Our target is a PilZ domain-containing protein: MIELRKSPRITVTWRAGVKLPDGKLVLAKLVNISAEGVLLHTTENLIPQRSYPMLIEIPGIFQESQIYKVSCKGTIRHAILSGEVYHVGIQLSEMSELHTELVTAWISKTAHLS

We start from this antibody Fv, each chain numbered sequentially: VH: QVQLQESGPGLVKPSETLSLTCTVSGFSLNENELHWVRQAPGKGLEWLGVIEIFDTTDYNTPFTSRLTISVDTSKNQFSLKLSSVTAADTAVYYCARNGSQLDFHWGQGTLVTVSS VL: EIVLTQSPDFQSVTPKEKVTITCRASQSIFRGLHWYQQKPDQSPKLLIKHASTLESGIPSRFSGSGSGTDFTLTINSLEAEDAATYYCQQGIVNPFTFGQGTKLEIK

A model of the two together, with the target as the first chain:
């Protein structure tokens, strides 16, 4: 069986949020990220195949106290309840070239440290 | 087509609250960063603050106690209130939006004079 | 806060000459720098976005280059209407910041 890989993922402990259509803000823990997707932990059930506005907080690569507020869209691919927390796989879209470079730089930094 | 237009009184008395409204079209207020910038006569550009898609605000340090930015999606508007104004707050005020592609777009600007 | 420092503050230039204006950021902003032209009593006009992308409707004599901390705006063959103040701006990290401006005058 050939396994298709899209891009490397790194484990992180960043913050993220999802804006629901009724204006409700769902705060979440971002637990891993790649150039194309994230895994979130949240107490809210997010509906698969729906796309939501998202905000992701990413530390700067050279000065981690400087936080980039990354605005994008996220399409829910799966949401699996494990204990009291939903594990939510999200495909990212509409992320700027600059923010994509920031994620790529973090992935590269983490690969060199391991 | 992204458009932003500032409106509000051009003259405000000292110690009062400066209140401006930005009316927008061509983008969704709840999916964009909404900014205010000003320029005092003969001076450079000064960023005042932003309200982000999560309705959180971030104000430039000198304005944290006096500035409020808010959104009214039903009217396609966002607004600025700057309290306790002085002559130093006389400036052209611009609204702006920044999308997820970091594509900053400015309004036309409106002059506000603080004078008795 | 990311400080943007422009050079020069002022330049008197002969028409048809090449003009170079620089902007230096206090830390890397990747390519997240924009250039504006402002004439007296007018709002800022976007010239170059994302360091090097020419805004629609801007004459091709304007170009931008750079990434990281060092950025350049170039005006090839200056024209009389290019007399203005030019600002660089970063809009990727709060607070958004602007360079102090570069005033170009025609000799």
């Amino acid at each position: 069986m050939i396994e298709l890989r899209k891009s490397p993922r790194i484990t992180v402990t960043w913050r993220a949020g999802v804006k629901l259509p009724d204006g409700k803000l769902v705060l979440a823990k971002l637990v891993n990220i790649s150039a194309e997707g994230v895994l979130l932990h949240t107490t809210e059930n997010l509906i698969p195949q729906r796309s939501y506005p998202m905000l992701i907080e990413i530390p700067g690569i050279f000065q981690e106290s400087q936080i980039y507020k990354v605005s994008c869209k996220g399409t829910i691919r799966h949401a699996i309840l494990s204990g009291e927390v939903y594990h939510v796989g999200i495909q990212l879209s509409e992320m700027s070239e600059l923010h994509t470079e920031l994620v790529t730089a973090w992935i590269s930094k983490t690969a060199h440290l391991s | 087509q992204v458009q932003l237009q500032e409106s509000g009184p051009g003259l405000v008395k000292p110690s009062e609250t400066l209140s401006l409204t930005c009316t927008v079209s061509g983008f969704s207020l709840n999916e964009n960063e909404l900014h205010w910038v000003r320029q005092a006569p003969g001076k450079g550009l000064e960023w005042l603050g932003v309200i982000e898609i999560f309705d959180t605000t971030d104000y430039n340090t000198p304005f944290t106690s006096r500035l409020t930015i808010s959104v009214d999606t039903s009217k396609n508007q966002f607004s600025l209130k700057l309290s306790s104004v002085t002559a130093a707050d006389t400036a052209v005020y611009y609204c702006a939006r920044n999308g997820s592609q970091l594509d900053f777009h400015w309004g036309q600007g409106t002059l506000v004079t603080v004078s008795s | 806060e990311i400080v943007l420092t422009q050079s020069p503050d002022f330049q008197s230039v002969t028409p048809k000459e090449k003009v170079t204006i620089t902007c230096r950021a206090s830390q890397s902003i990747f390519r997240g720098l924009h250039w504006y032209q402002q004439k007296p009593d007018q709002s800022p006009k976007l010239l170059i976005k994302h360091a090097s992308t020419l805004e629609s409707g801007i004459p091709s004599r304007f170009s931008g280059s750079g990434s990281g901390t060092d950025f350049t705006l170039t005006i090839n063959s200056l024209e009389a209407e290019d007399a203005a103040t030019y600002y660089c701006q970063q809009g990727i990290v709060n607070p958004f910041t602007f360079g102090q401006g570069t005033k170009l005058e025609i000799k």

Every structure and binding effect here is a computed estimate that would still need testing at the bench.

Round one is H:p.Ser100Tyr, in CDR-H3, where H: marks the antibody's heavy chain, L: its light chain, and no prefix the target. This variant is predicted to bind far more strongly than the start, and it becomes the running best. Serine lies against Ser71 and hydrogen-bonds to the Glu94 backbone. Tyrosine stretches along the strand of Ser71, Cys72 and Lys73 and reaches Glu94. Both H:Tyr100 and H:Gln101 now lack a bond to that backbone, so the broader packing seems to more than repay the loss.

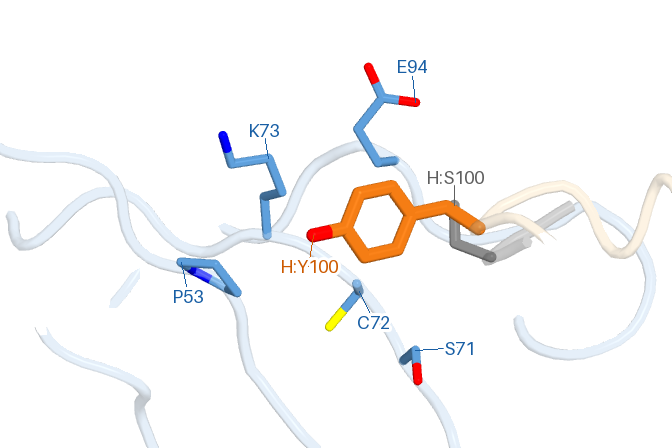
Here is H:p.Ser100Tyr, old side chain gray and new orange, with the target's Ser71, Cys72, Lys73 and Glu94 in blue. Only one of the repeated predictions is pictured each time, with dashes for its possible hydrogen bonds; some don't hold up in repeat predictions, and the text doesn't count them.

Round two, H:p.Glu52Gln/H:p.Gln101His, is expected to make a looser binder than the running best, so we leave it. In CDR-H2, neutral glutamine still touches Lys69 but cannot form glutamate's salt bridge. The histidine packs against and hydrogen-bonds to Glu94, which H:Gln101 only grazes. The missing charge is a reasonable suspect, though the two swaps are not separated.

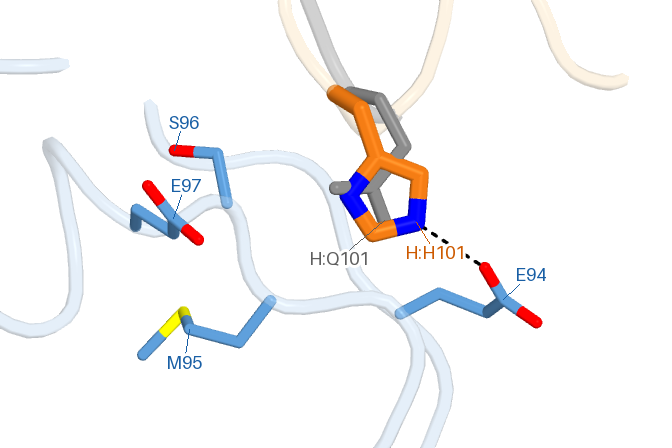
This is H:p.Gln101His beside the target's Glu94, Met95, Ser96 and Glu97.

In round three, the predicted effect of H:p.Asn30Ser/L:p.Ile92Leu is an improvement, and both swaps join the running best. In CDR-H1, a glancing contact with Lys19 becomes a hydrogen bond from the H:Ser30 backbone. In CDR-L3, leucine keeps isoleucine's contact with Tyr68 but lets go of Leu98, while L:Phe30 loses Leu102. The new bond may help, but we cannot credit either swap alone.

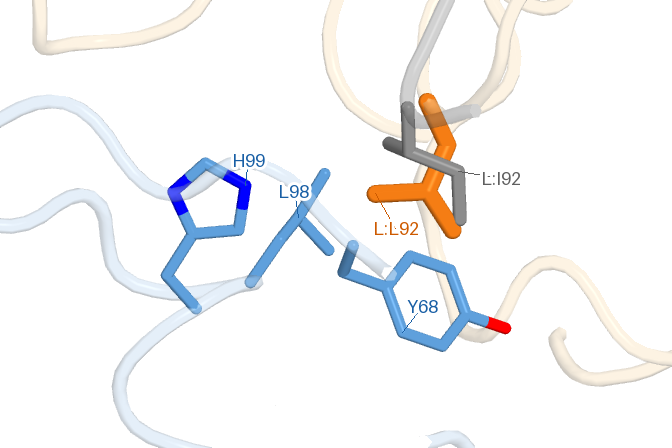
We see L:p.Ile92Leu with the target's Tyr68, Leu98 and His99.

Round four brings H:p.Ile53Glu, which is expected to perform far worse than the running best. The isoleucine we keep, in CDR-H2, bonds to Lys19 through its backbone. The variant cannot be placed reliably on the target, so we have no new contacts to explain the drop. A nearby lysine is apparently not reason enough to add an acid.

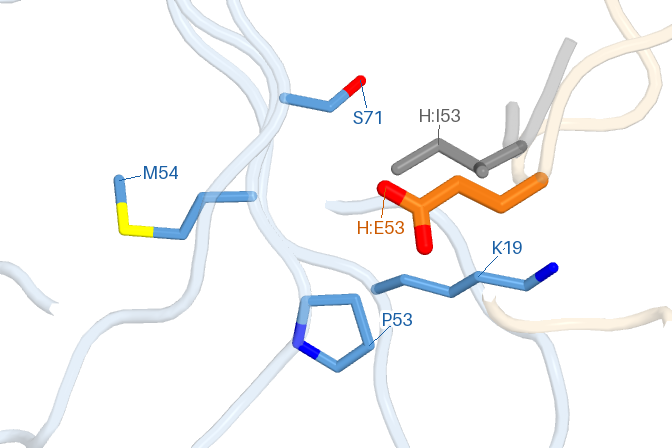
H:p.Ile53Glu is overlaid on the earlier design's pose, near the target's Lys19, Pro53, Met54 and Ser71.

In round five, H:p.Phe54Tyr leaves the modelled hold much looser, and the running best stands. This CDR-H2 phenylalanine covers a largely nonpolar strand surface made of Gly17, Val18, Lys19, Leu25, Met54 and Leu55. Tyrosine adds hydrogen bonds to the Gly17 and Leu55 backbones but loses Val18, while H:Ser30 loses its Lys19 bond and H:Glu31 leaves Pro53. Accommodating the hydroxyl may cost more than its bonds return.

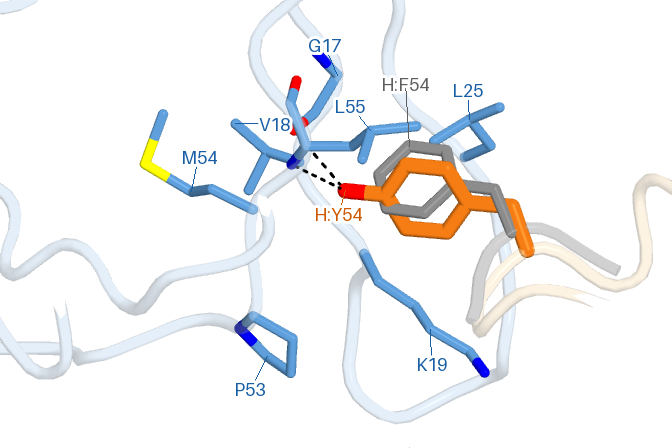
Here H:p.Phe54Tyr sits among the target's Gly17, Val18, Lys19, Leu25, Met54 and Leu55.

Round six is H:p.Tyr100Asn, which is predicted to bind more weakly than the running best, so tyrosine stays. Asparagine reaches only Ser71, giving up Cys72, Lys73 and Glu94. Although H:Gln101 regains its bond to the Glu94 backbone, a short polar side chain again seems unable to replace the ring's coverage.

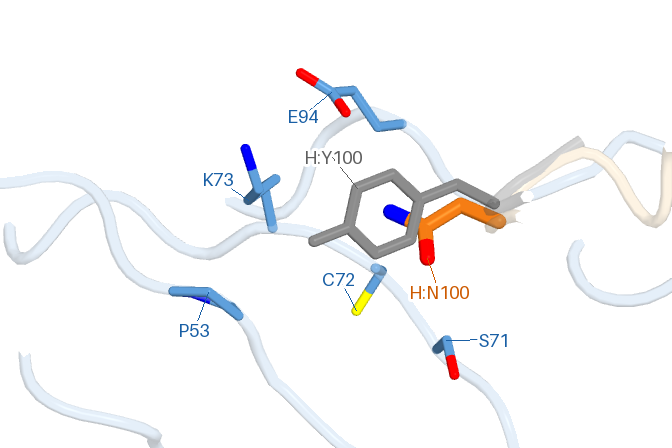
This view shows H:p.Tyr100Asn with the target's Ser71, Cys72, Lys73 and Glu94.

Round seven, H:p.Gln101His/H:p.Leu102His, is expected to give a far looser binder than the running best, and we keep neither swap. H:His101 gains a hydrogen bond to Glu94. But where H:Leu102 nestles against Ser96, Leu98 and His99 at the start of a target helix, H:His102 merely brushes Ser96. Losing that nonpolar fit is a plausible cause, though the pairing leaves it unproven.

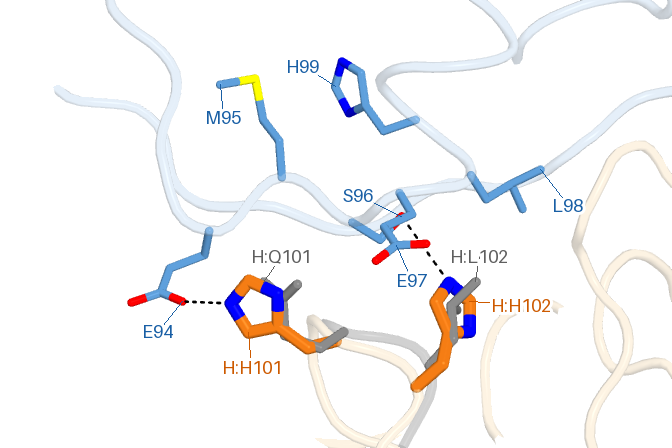
H:p.Gln101His/H:p.Leu102His appears alongside the target's stretch from Glu94 to His99.

In round eight, the computed effect of H:p.Glu31Gln/H:p.Leu102Ser is a large reduction in binding, so the running best is unchanged. H:Glu31 rests on Pro53 and pairs with Lys73, and H:Leu102 meets Ser96, Leu98 and His99. The swaps remove a charge and a hydrophobic side chain at once. Either could matter, and the variant's placement is too uncertain for us to read its contacts.

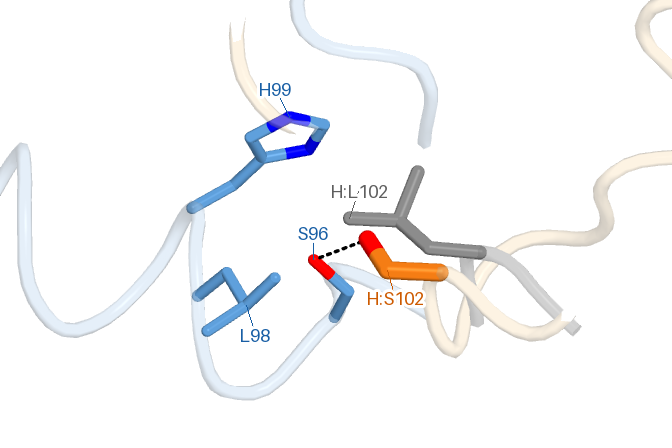
Here is H:p.Leu102Ser with the target's Ser96, Leu98 and His99.

Round nine takes us to CDR-L3 with L:p.Val93Trp, predicted to perform worse than the running best and set aside. Tryptophan touches Gln66 and Tyr68 just as valine does, and H:Gln101 gains a bond to Glu94. These contacts do not explain the decline, though the extra bulk finds no new partner.

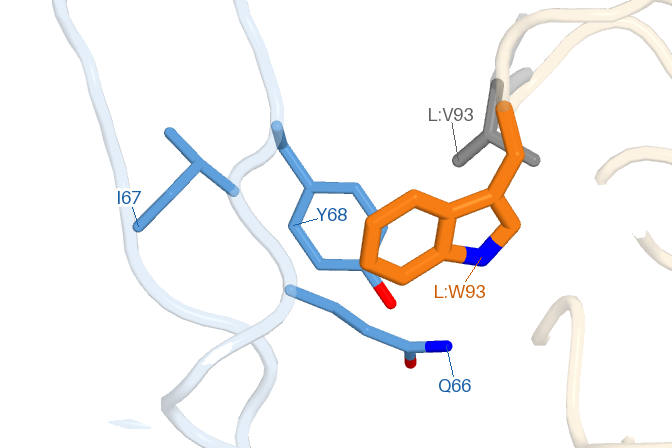
We see L:p.Val93Trp beside the target's Gln66, Ile67 and Tyr68.

In round ten, H:p.Phe54Ala/H:p.Tyr100Phe leaves the predicted hold far looser than that of the running best, and both are dropped. H:Phe100 keeps all of tyrosine's packing partners, whereas H:Ala54 retains only Leu25 and Leu55. The H:Ser30 bond to Lys19 and the H:Glu31 contact with Pro53 also go. This points toward the uncovered strand surface, without ruling out a role for the tyrosine hydroxyl.

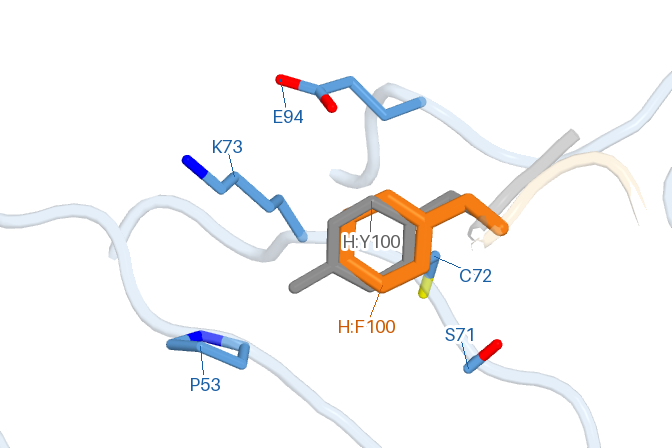
This is H:p.Tyr100Phe against the target's Ser71, Cys72, Lys73 and Glu94.

Round eleven is H:p.Glu52Asp, which is predicted to show stronger binding and becomes the running best. Both acids form a salt bridge with Lys69, but aspartate is one methylene shorter. Elsewhere, H:Gln101 now bonds to Glu94, L:Gln27 bonds to Gln66, and L:Phe30 meets Leu102. Perhaps the shorter link lets both chains settle more favorably while preserving the charge pair.

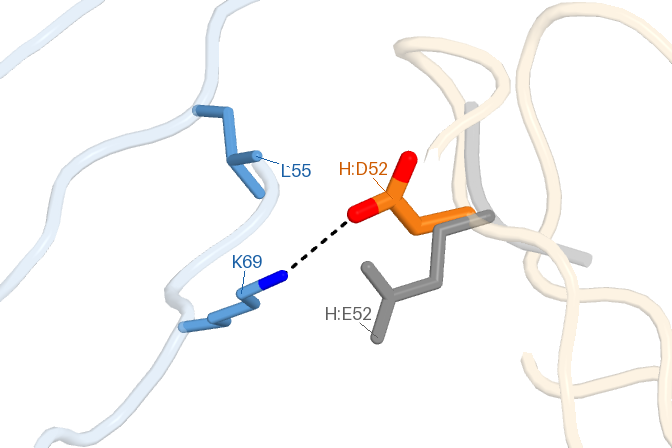
H:p.Glu52Asp is shown with the target's Leu55 and Lys69.

Round twelve, H:p.Gln101Thr, is expected to make the antibody a much looser binder than the running best, so glutamine remains. The shorter, branched threonine loses the Glu94 hydrogen bond and only skims Ser96. Reach may matter, but H:Gln101 also loses a bond to Glu94 in the favorable first round, so this is unlikely to be the whole explanation.

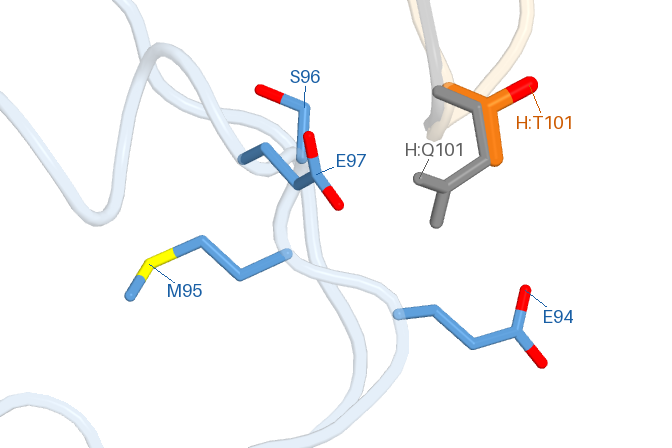
Here is H:p.Gln101Thr near the target's Glu94, Met95, Ser96 and Glu97.

In round thirteen, the predicted effect of L:p.Ser28Phe is about neutral, and we stay with the running best. This CDR-L1 serine has only a faint contact with Tyr68, while phenylalanine leans on Phe62 in a target loop. Bringing two aromatic rings together apparently offers little net gain here.

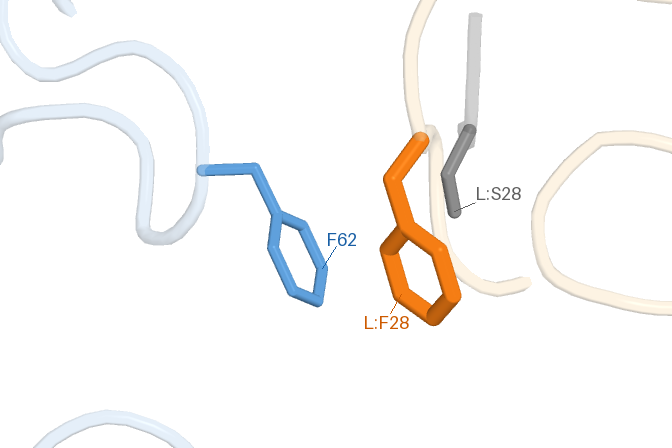
This view shows L:p.Ser28Phe and the target's Phe62.

Round fourteen brings L:p.Phe30Ile/L:p.Leu92Phe, expected to perform roughly on par with the running best and not carried forward. The isoleucine trades phenylalanine's contact with Leu102 for Leu98 and Glu101. L:Phe92 keeps Tyr68 and Leu98 and adds His99, while H:Gln101 loses its Glu94 bond. The helix may accept several hydrophobic shapes, or the swaps may offset each other.

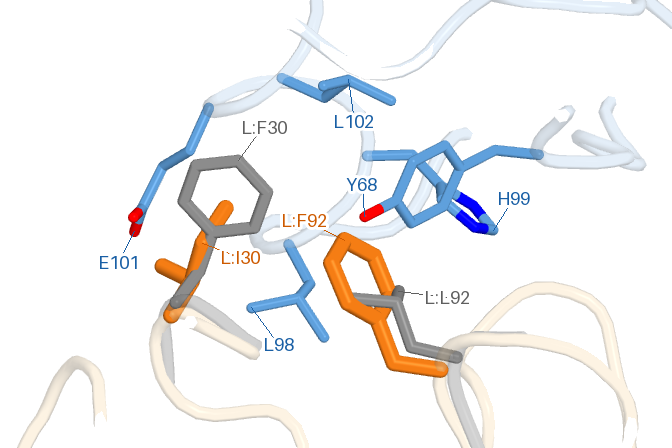
We see L:p.Phe30Ile/L:p.Leu92Phe with the target's Tyr68, Leu98, His99, Glu101 and Leu102.

In round fifteen, L:p.Gly91Val/L:p.Val93Leu leaves the modelled hold tighter, and the pair enters the running best. Glycine has no lasting target contact, while L:Val91 just reaches Leu98. L:Leu93 keeps Gln66 and Tyr68, and between the two, L:Leu92 gains Leu102, although H:Phe54 loses Lys19. CDR-L3 may now fit more snugly, but we cannot say which swap is responsible.

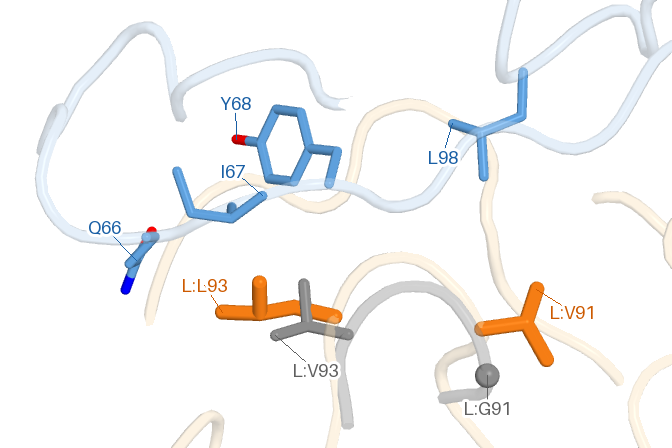
L:p.Gly91Val/L:p.Val93Leu appears beside the target's Gln66, Ile67, Tyr68 and Leu98.

Round sixteen is H:p.Tyr100His, which is predicted to bind more weakly than the running best, so we retain tyrosine. Histidine touches the same residues and adds hydrogen bonds to Ser71 and Glu94, while H:Gln101 loses its own bond to Glu94. Together with serine and asparagine, this suggests that a large ring matters more here than extra polar bonds.

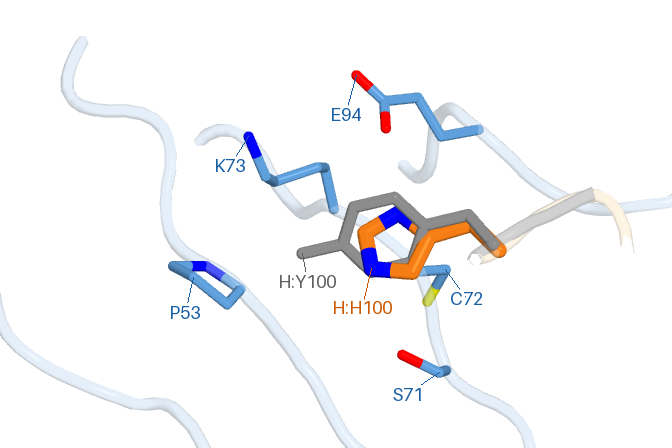
Here H:p.Tyr100His faces the target's Ser71, Cys72, Lys73 and Glu94.

Round seventeen, H:p.Asp52Tyr, is expected to yield a looser binder than the running best, and aspartate stays. Tyrosine replaces the salt bridge with packing against Leu55 and Lys69. H:Glu33 gains a bond to Ser71 and H:Ile53 meets Pro53 and Met54, but H:Ser30 loses its Lys19 bond and L:Leu92 loses Leu102. In keeping with round two, Lys69 seems to prefer an acidic partner.

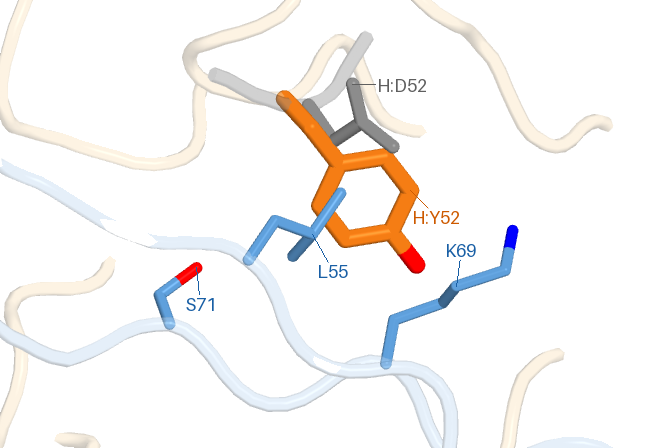
This is H:p.Asp52Tyr with the target's Leu55, Lys69 and Ser71.

In round eighteen, the computed effect of H:p.Phe54Trp/L:p.Phe30Leu is a reduction in binding, and the running best stands. Tryptophan spreads to Ala16 and Glu57 but loses Val18. The leucine keeps Glu101 and gains Leu98, giving up the ring's contacts with Ile61, Leu102 and Ala105. The H:Ser30 and H:Gln101 hydrogen bonds vanish, as does a salt bridge from L:Arg31 to Glu97. Either change in shape could be disturbing the fit.

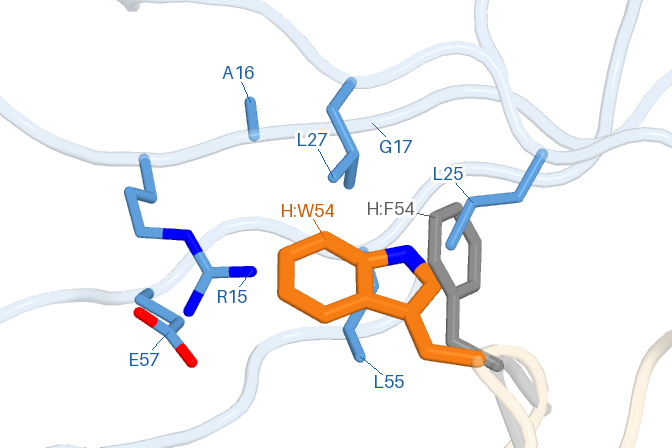
We see H:p.Phe54Trp among the target's Ala16, Gly17, Leu25, Leu27, Leu55 and Glu57.

The overall best is therefore the design from round fifteen: VH: QVQLQESGPGLVKPSETLSLTCTVSGFSLSENELHWVRQAPGKGLEWLGVIDIFDTTDYNTPFTSRLTISVDTSKNQFSLKLSSVTAADTAVYYCARNGYQLDFHWGQGTLVTVSS VL: EIVLTQSPDFQSVTPKEKVTITCRASQSIFRGLHWYQQKPDQSPKLLIKHASTLESGIPSRFSGSGSGTDFTLTINSLEAEDAATYYCQQVLLNPFTFGQGTKLEIK

It carries H:p.Asn30Ser/H:p.Glu52Asp/H:p.Ser100Tyr and L:p.Gly91Val/L:p.Ile92Leu/L:p.Val93Leu. It is predicted to bind far better than the start, with a confidently modelled interface.

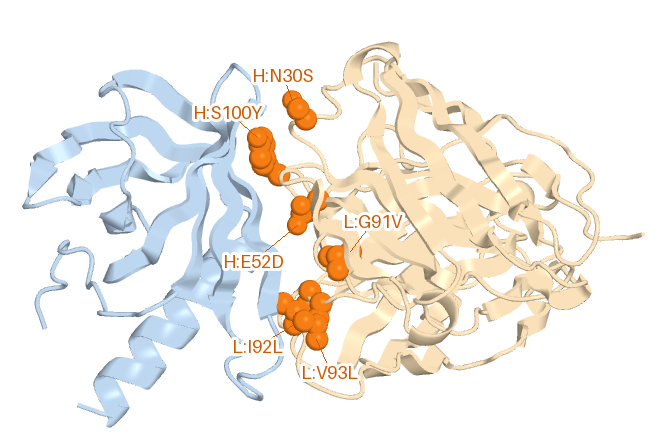
The whole complex shows the target in pale blue and the antibody in pale orange, with side chains that differ from the start as orange spheres.

So what does this target want? On its strands, the predictions favor two aromatic anchors: H:Phe54 over Gly17, Val18, Leu25, Leu27 and Leu55, and H:Tyr100 along Ser71 to Lys73. Around them, they favor a short acid, H:Asp52, facing Lys69, with the backbones of H:Ser30 and H:Ile53 bonding to Lys19. Toward the helix, they favor the long polar H:Gln101 at Glu94 and, judging from paired swaps only, the nonpolar H:Leu102.

From the light chain, the predictions favor hydrophobic cover for Tyr68 and the helix, supplied by L:Phe30 and the medium-sized L:Val91, L:Leu92 and L:Leu93. Beside them, L:Arg31 pairs with Glu97 and Glu101, though no swap tests it.

The predictions argue against removing the acid opposite Lys69, putting glutamate in place of H:Ile53, adding a hydroxyl to H:Phe54, shrinking H:Tyr100 or H:Gln101 to smaller polar residues, and placing tryptophan where L:Leu93 sits. Less directly, they also discourage resizing H:Phe54 or making H:Leu102 polar. At both aromatic anchors, they favor a ring that fits the surface over one that adds hydrogen bonds.